Sequence changes in a helical minibinder against Immunity protein 70

An isoleucine on a loop of Immunity protein 70, just ahead of an aromatic-rich strand, was the most distinctive residue of the site, with two helices of a 70-residue minibinder gathered around it. All structures here were modelled, and each outcome is an in silico prediction of binding, taken from a model's score for the interface rather than from measurement.

Target sequence: MAVGFSVDIFFYEAGHPDFLHSFFSTISYHTEPEGWGTKYPLLMQDLYFKKLNWKDAPEALRNVEEIRGVLNKLSPSEVVWDIENVSKQPPWKDKIPNKITSLANYHMIQGTIFLDLLKHALEKSAEYKVDVIIEKLGR

Starting binder sequence: QSEEEEEERQEELELANEYLEQVMELLEEGNEEAILKLLEQMKKKFPGNESAMVSMRKVRRKLEEQRQQQ

Predicted structure:
């Protein structure tokens, strides 16, 4: 089963739901010291749990770039697999490819990092005035 | 994955977006024939690209919806 960012006909696959949760967990852990959604509610509440209104896509794009800046200064070893159990380790911790140089590029699928998948979705959302959702592929 | 393969994937994502942007324009014009032609080109260009396959299915659904509105 896979999930992705969906904007009308545009779909940006993010792979397994657990890996996407790790992406959001890592963001929240390292950028939201007061808790999930307290600093970036558009991404961590609206998008993650419901949908992102297209009118908010420009602000969400600014959020993404702030998050990229923070994550780009952090080692891949600081990834958070599940914020509800921060001691849980990904099974490949010792086999991080050389191309992964920070948390900003840790989460990727098919050569594209999740921050850029999200950026593309937000850009299409603002351009076509369509909300962004996280969609599960039926099968 | 090599740097060469990563560049190919980035170019593929951007090219798929360009095709889908053309589809969006044609959907507004109601030009189903041109849309179907683009979908066939995308199917040949992006074999095994899951995002593109999902997007093409969404386009076909929109065409069905447009037929029901006419």
């Amino acid at each position: 089963m896979a999930v992705g960012f969906s904007v009308d006909i545009f779909f940006y696959e993010a792979g397994h739901p657990d890996f996407l949760h790790s992406f959001f967990s890592t963001i929240s852990y390292h950028t939201e010291p007061e808790g999930w959604g307290t600093k970036y509610p558009l991404l961590m509440q609206d998008l993650y749990f419901k949908k992102l209104n297209w009118k908010d896509a420009p602000e969400a794009l600014r959020n993404v770039e702030e998050i990229r800046g923070v994550l780009n200064k952090l080692s891949p070893s600081e990834v958070v697999w599940d914020i509800e159990n921060v001691s849980k380790q990904p099974p490949w911790k010792d086999k991080i490819p050389n191309k992964i140089t920070s948390l900003a590029n840790y989460h990727m699928i098919q050569g594209t990092i999740f921050l850029d998948l999200l950026k593309h979705a937000l850009e299409k959302s603002a351009e076509y005035k369509v909300d962004v959702i996280i969609e599960k592929l039926g099968r | 994955q090599s740097e060469e393969e990563e560049e190919e994937r980035q170019e593929e994502l951007e090219l798929a977006n360009e095709y889908l942007e053309q589809v969006m324009e044609l959907l507004e014009e109601g030009n189903e024939e041109a849309i179907l032609k683009l979908l066939e080109q995308m199917k040949k260009k992006f074999p095994g690209n899951e995002s593109a396959m999902v997007s093409m299915r969404k386009v076909r659904r929109k065409l069905e919806e447009q037929r029901q509105q006419q």

That isoleucine, target I9, was contacted by binder L20, V23 and M24 from helix 1 and by K58, V59 and K62 from helix 3. Binder S51 and S55 hydrogen-bonded to the target backbone at I9, F11 and E13, while helix 1 also reached target K99, Q110, H120 and K124. Each mutant was made from, and compared with, the best design so far, termed the incumbent.

E6D, near the start of binder helix 1, was superior to the starting design by the score. The aspartate kept the glutamate's salt bridge with target K99 and added packing against target G111. Being one methylene shorter, it may have sat more snugly against that loop while offering the same charge. This mutant became the incumbent.

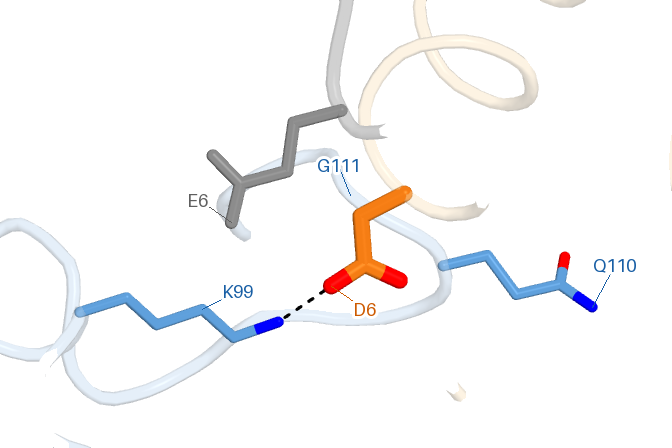
E6D near target K99, Q110 and G111, with the old side chain in gray, the new one in orange and target residues in blue. These views use one predicted model apiece and draw its polar contacts as dashes; some don't hold up in repeat predictions, and the text doesn't count them.

E21D, further along helix 1, also proved superior and was carried forward. The glutamate had packed against target F10 and K124. The aspartate gave up that packing, retained the salt bridge with K124 and gained a hydrogen bond to target Y128, though it remained near the like charge of target E127. The shorter reach probably let one carboxylate serve both lysine and tyrosine. Elsewhere, binder Q10 gained a hydrogen bond to target T112.

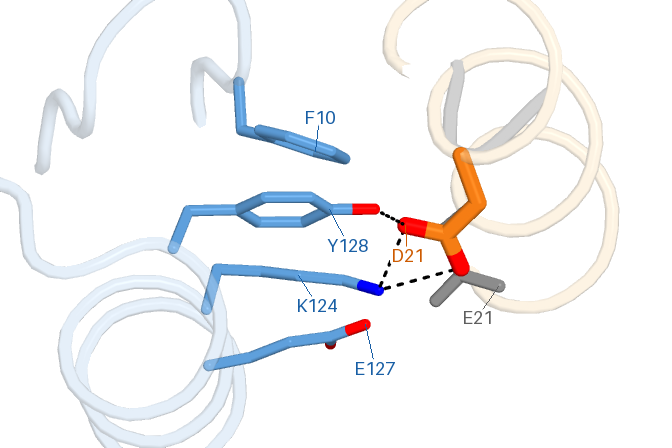
E21D with target F10, K124, E127 and Y128.

K62H, in helix 3, scored level with the incumbent and was not kept. The lysine had formed a salt bridge with target D8 and packed on target I9, whereas the histidine only hydrogen-bonded to D8, which apparently sufficed. Binder Q10 switched from target T112 to the backbone of G111.

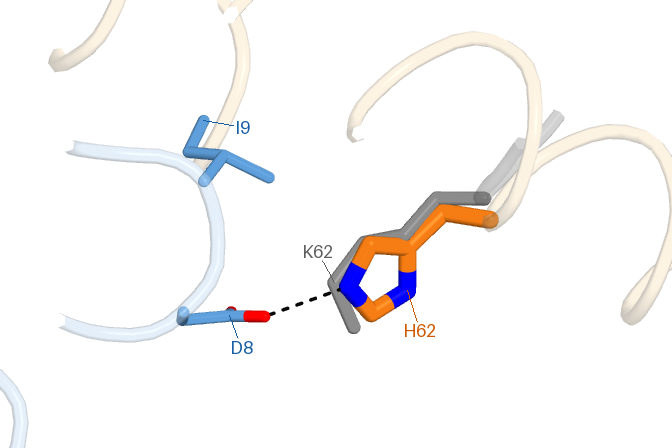
K62H beside target D8 and I9.

G48Q, in the binder loop before helix 3, made no appreciable difference. Glycine and glutamine alike only grazed target Q110, so the added amide found no partner. The bond from binder Q10 to target T112 disappeared without evident cost.

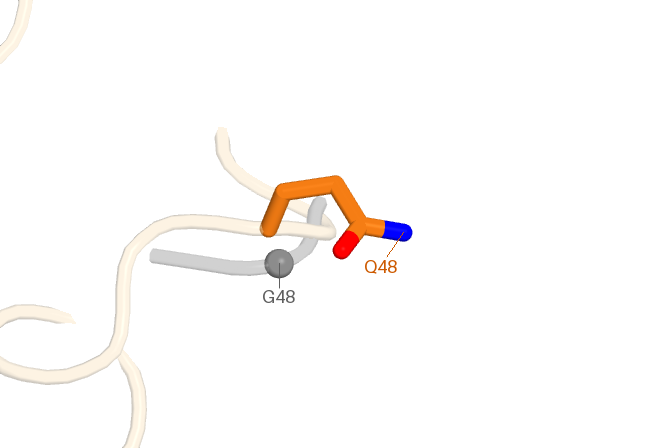
G48Q, with no target residue close enough to be drawn.

With D6F, the score was essentially unchanged. The phenylalanine forfeited the salt bridge with target K99 and made only glancing contact with G111, and binder L13 lost its packing on target T112. The salt bridge was therefore dispensable in the model, and the contacts did not fully explain the earlier gain from E6D. The aspartate stayed.

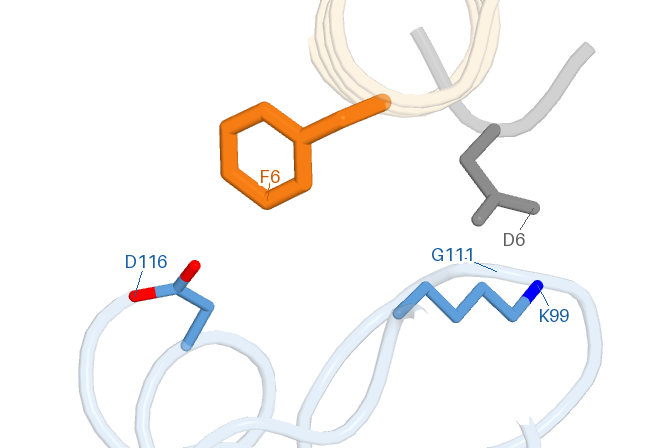
D6F with target K99, G111 and D116.

R57E, in helix 3, was neither superior nor inferior. Neither side chain held a steady contact with the target, which probably explains why even a charge reversal went unregistered.

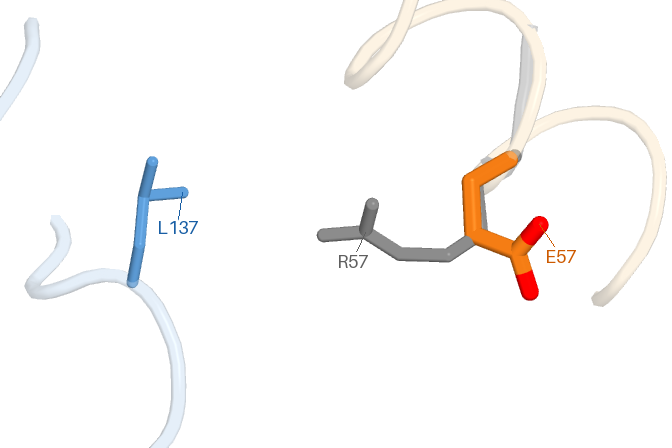
R57E and target L137.

K62Q likewise tied with the incumbent. As with histidine, a hydrogen bond to target D8 replaced the lysine's salt bridge, and the packing on target I9 was lost. A neutral polar side chain thus seemed as acceptable to D8 as a positive one.

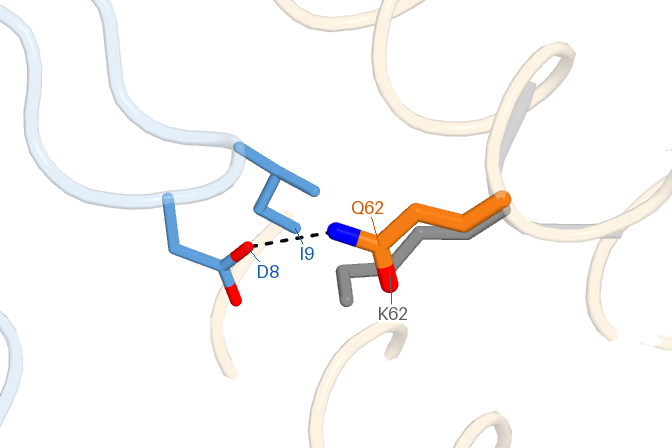
K62Q beside target D8 and I9.

L20F, in helix 1, was comparable by the score and was not adopted. The phenylalanine packed on target I9 and F10, just as the leucine had. This nonpolar patch evidently had room for a ring, but the extra bulk reached no new partner.

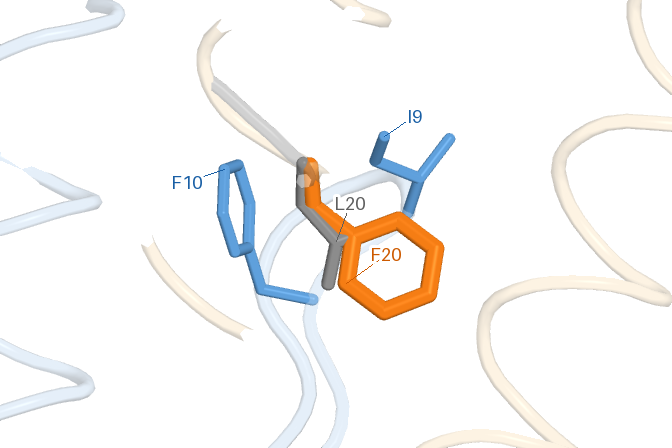
L20F against target I9 and F10.

The combination of Q1F, E50L and R57H left the score about where it was. At the binder's N-terminus, phenylalanine merely brushed target K99, as glutamine had, and position 57 still lacked a steady contact. In helix 3, E50 had scarcely reached target E13, whereas L50 packed on both E13 and L137. The bond from binder Q10 to target T112 was lost. The new packing brought no net benefit in this company, and none of the changes was kept.

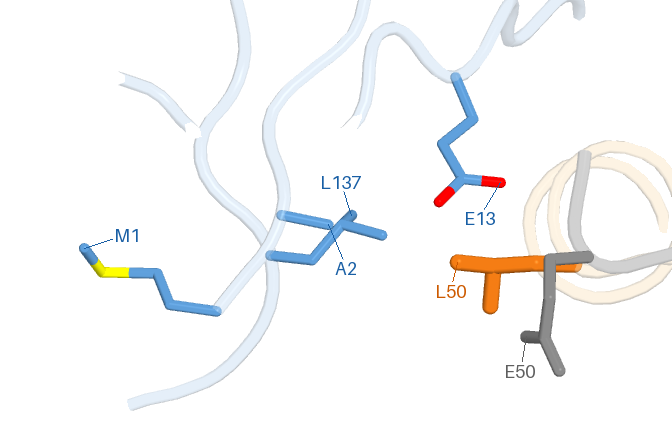
E50L with target M1, A2, E13 and L137.

E50G alone also gave an equivalent score. The glycine, like the glutamate, had only marginal contact with target E13, and binder Q10 again let go of target T112. Removing the whole side chain at no apparent cost suggested that the glutamate had contributed little.

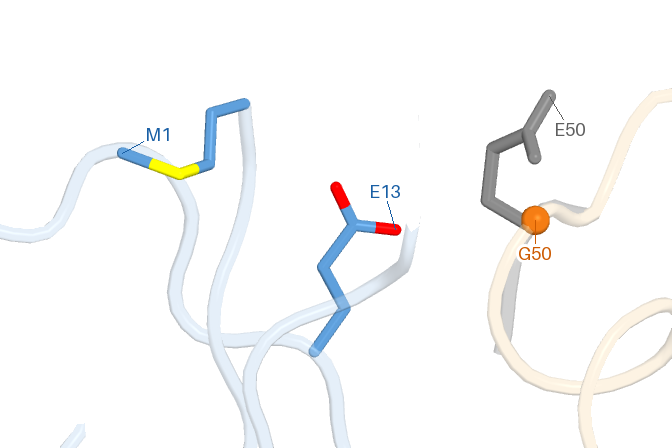
E50G near target M1 and E13.

L13A, in helix 1, was on a par with the incumbent. The leucine had packed on target Y12, T112 and H120, none of which the alanine steadily reached, and binder N17 lost its hydrogen bond and packing with Y12. Binder Q10 moved from T112 to G111, where it bonded to the backbone and packed. That may have compensated, or this stretch may have carried less weight than its contacts implied. The leucine was retained.

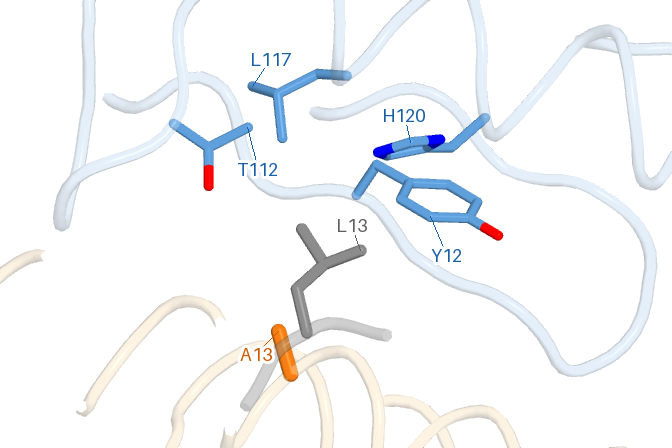
L13A with target Y12, T112, L117 and H120.

S55T, in helix 3, was markedly inferior by the score. The serine had hydrogen-bonded to the backbone of target I9 and F11. The threonine made neither bond and instead packed against target I9, F10 and F11. Binder S51 also lost its bond to the F11 backbone, L13 its packing on target H120, and Q10 its bond to target T112. The likely cause was the added methyl group: so close to the target's main chain, a branched residue may have had no room to orient its hydroxyl without displacing its neighbors. The change was rejected.

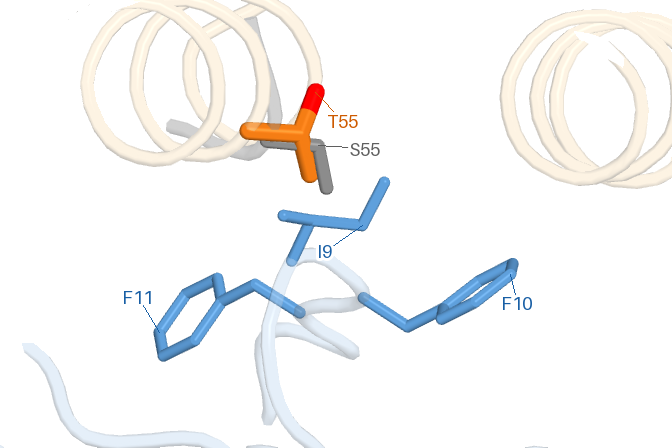
S55T against target I9, F10 and F11.

V59L, one turn further along helix 3, did not shift the score appreciably. The valine had packed on target I9, while the leucine, although larger, made only faint contact with it. Binder Q10 traded target T112 for the G111 backbone. With I9 enclosed by other binder residues, one looser contact appeared tolerable, but the valine remained.

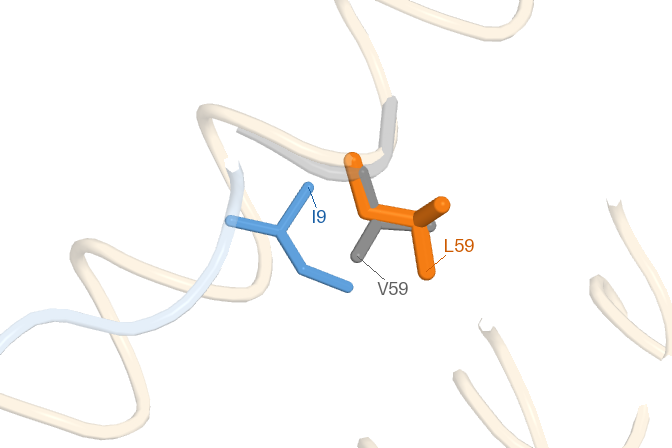
V59L beside target I9.

R9K, E50F and K62H together were superior by the score, and all three entered the incumbent. Binder K9 packed on target Q110 as the arginine had. F50 packed on target F11, E13 and L137, where the glutamate had hardly touched E13. H62 hydrogen-bonded to and packed on target D8, replacing the lysine's salt bridge and I9 contact. Binder Q10 left target T112 to bond with and pack on G111.

The phenylalanine was a plausible source of the gain, since K62H alone had been neutral and the ring reached target F11, which L50 had not. However, neither E50F nor R9K was tested alone, so the credit could not be assigned.

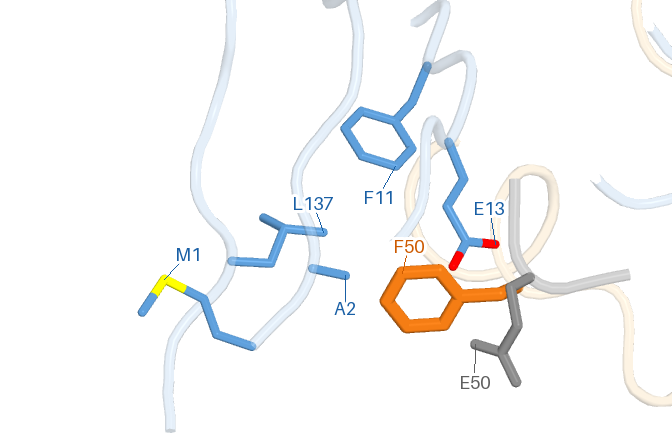
E50F with target M1, A2, F11, E13 and L137.

R57E, repeated on this new incumbent, again scored about the same. Position 57 had no steady target contact with either charge, and the loss of binder Q10's packing on target G111 had no visible consequence.

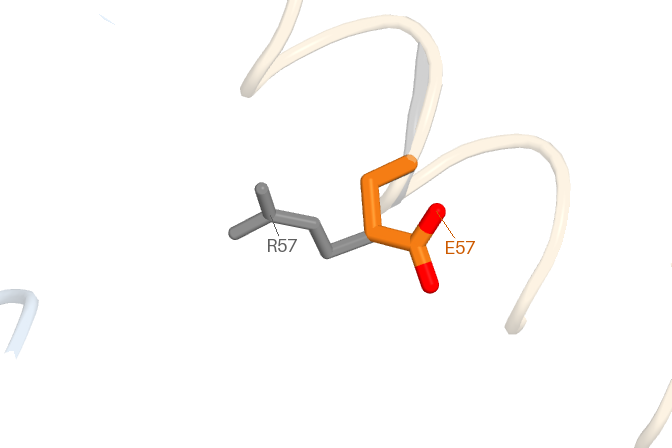
R57E, with no target residue near enough to be shown.

The mutant carrying K9Y, L20G and S51N was inferior to the incumbent. Binder Y9 still packed on target Q110, but G20 all but lost the leucine's contact with target I9 and F10. In helix 3, N51 kept the serine's packing on target F11 and its bond to the E13 backbone, but both it and binder S55 lost their bonds to the F11 backbone. New packing of binder D6 on target Q110 and of F50 on target R139 did not make up the difference. Glycine both removes nonpolar surface and tends to destabilize helices, making L20G a suspect, although this mutant could not separate the changes.

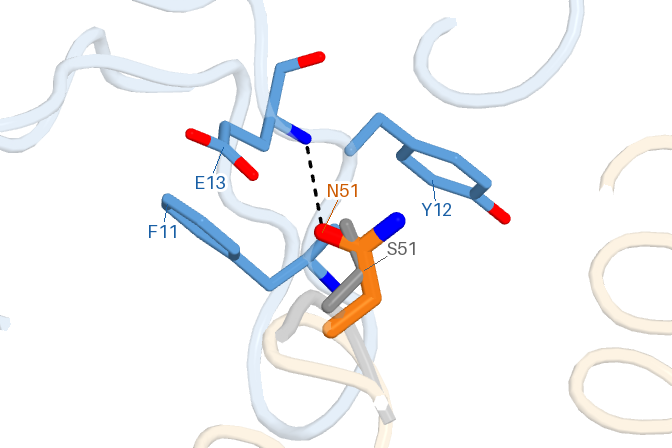
S51N from the mutant with K9Y and L20G, shown with target F11, Y12 and E13.

S51N by itself matched the incumbent and was not retained. The asparagine packed on target F11 and Y12 and kept the bond to the E13 backbone, while positions 51 and 55 again lost their bonds to F11. Those losses alone were thus tolerated, pointing to L20G, K9Y or the combination as the cause of the preceding decline. They also implied that S55T had suffered from more than the loss of the F11 bonds.

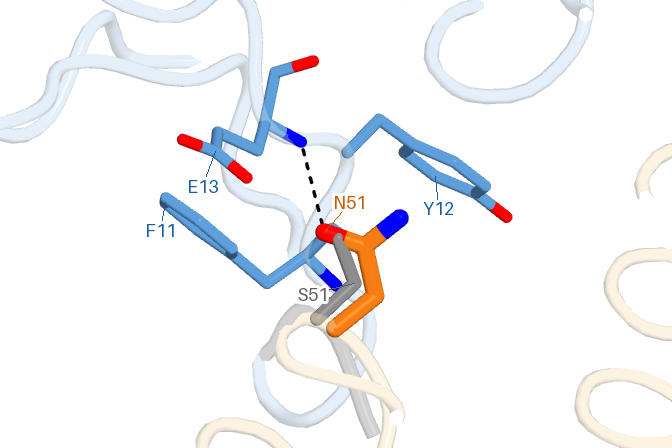
S51N alone, with target F11, Y12 and E13.

Combining L20G, A34G and S51N gave a design far inferior by the score. Position 34, in helix 2, had no steady target contact before or after. G20 again only skimmed target I9 and F10, while N51 left target F11 and E13 and just grazed L137. Binder F50 lost its packing on target F11, E13 and L137. New backbone-to-backbone bonds joined binder M53 to target F11 and binder S55 to target I9, on which S55 now also packed, suggesting a rearranged pose. Two helical glycines may have loosened the bundle while the leucine's packing was missing, but no single change could be blamed.

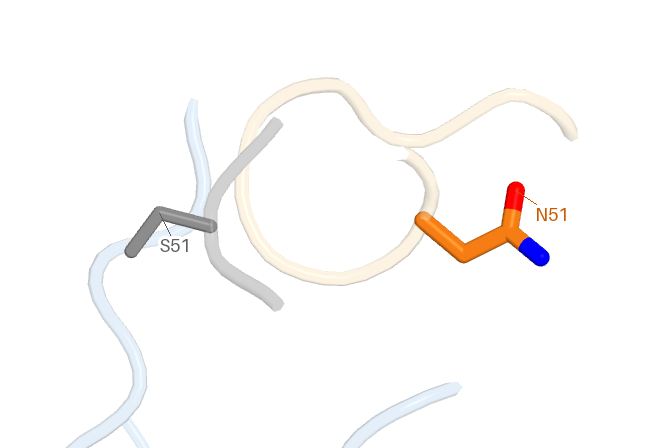
S51N from the mutant with L20G and A34G, with the old binder laid onto the new pose and no target residue close enough to be drawn.

The best design overall carried E6D, R9K, E21D, E50F and K62H. It was far superior to the starting design by the score, and its predicted interface was modelled with confidence.

Final binder sequence: QSEEEDEEKQEELELANEYLDQVMELLEEGNEEAILKLLEQMKKKFPGNFSAMVSMRKVRRHLEEQRQQQ

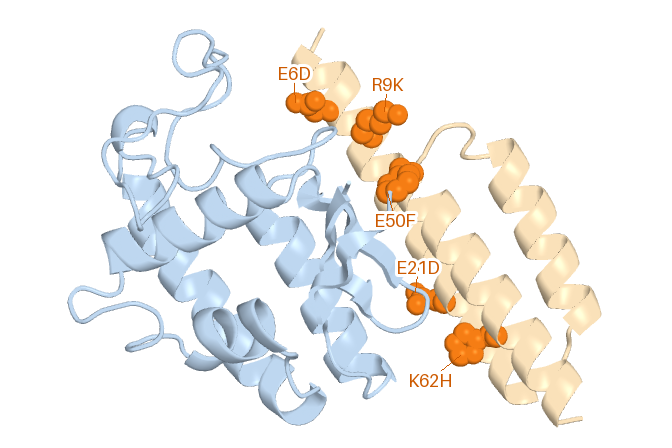
The whole final complex, with the target in pale blue, the binder in pale orange and side chains that differ from the start as orange spheres.

Taken together, the predictions favored a binder that covered target I9 and F10 with nonpolar side chains and met the adjoining backbone with a small polar one. Serine was preferred at binder position 55, while position 51 accepted serine or asparagine. Leucine or phenylalanine suited position 20, alongside V23, M24 and V59. Aspartate was favored over glutamate at position 21, facing target K124 and Y128, and at position 6, although charge was not required there. Phenylalanine at position 50, over target F11 and L137, belonged to a favored combination. Binder N17, V54 and K58 also contacted the target but, like V23 and M24, were never varied.

The predictions were largely indifferent to the changes tried at binder positions 13, 48, 57 and 59, and to lysine, histidine or glutamine opposite target D8. They argued most clearly against the branched threonine at position 55, and against combinations that put glycine at position 20, especially the one with a second helical glycine.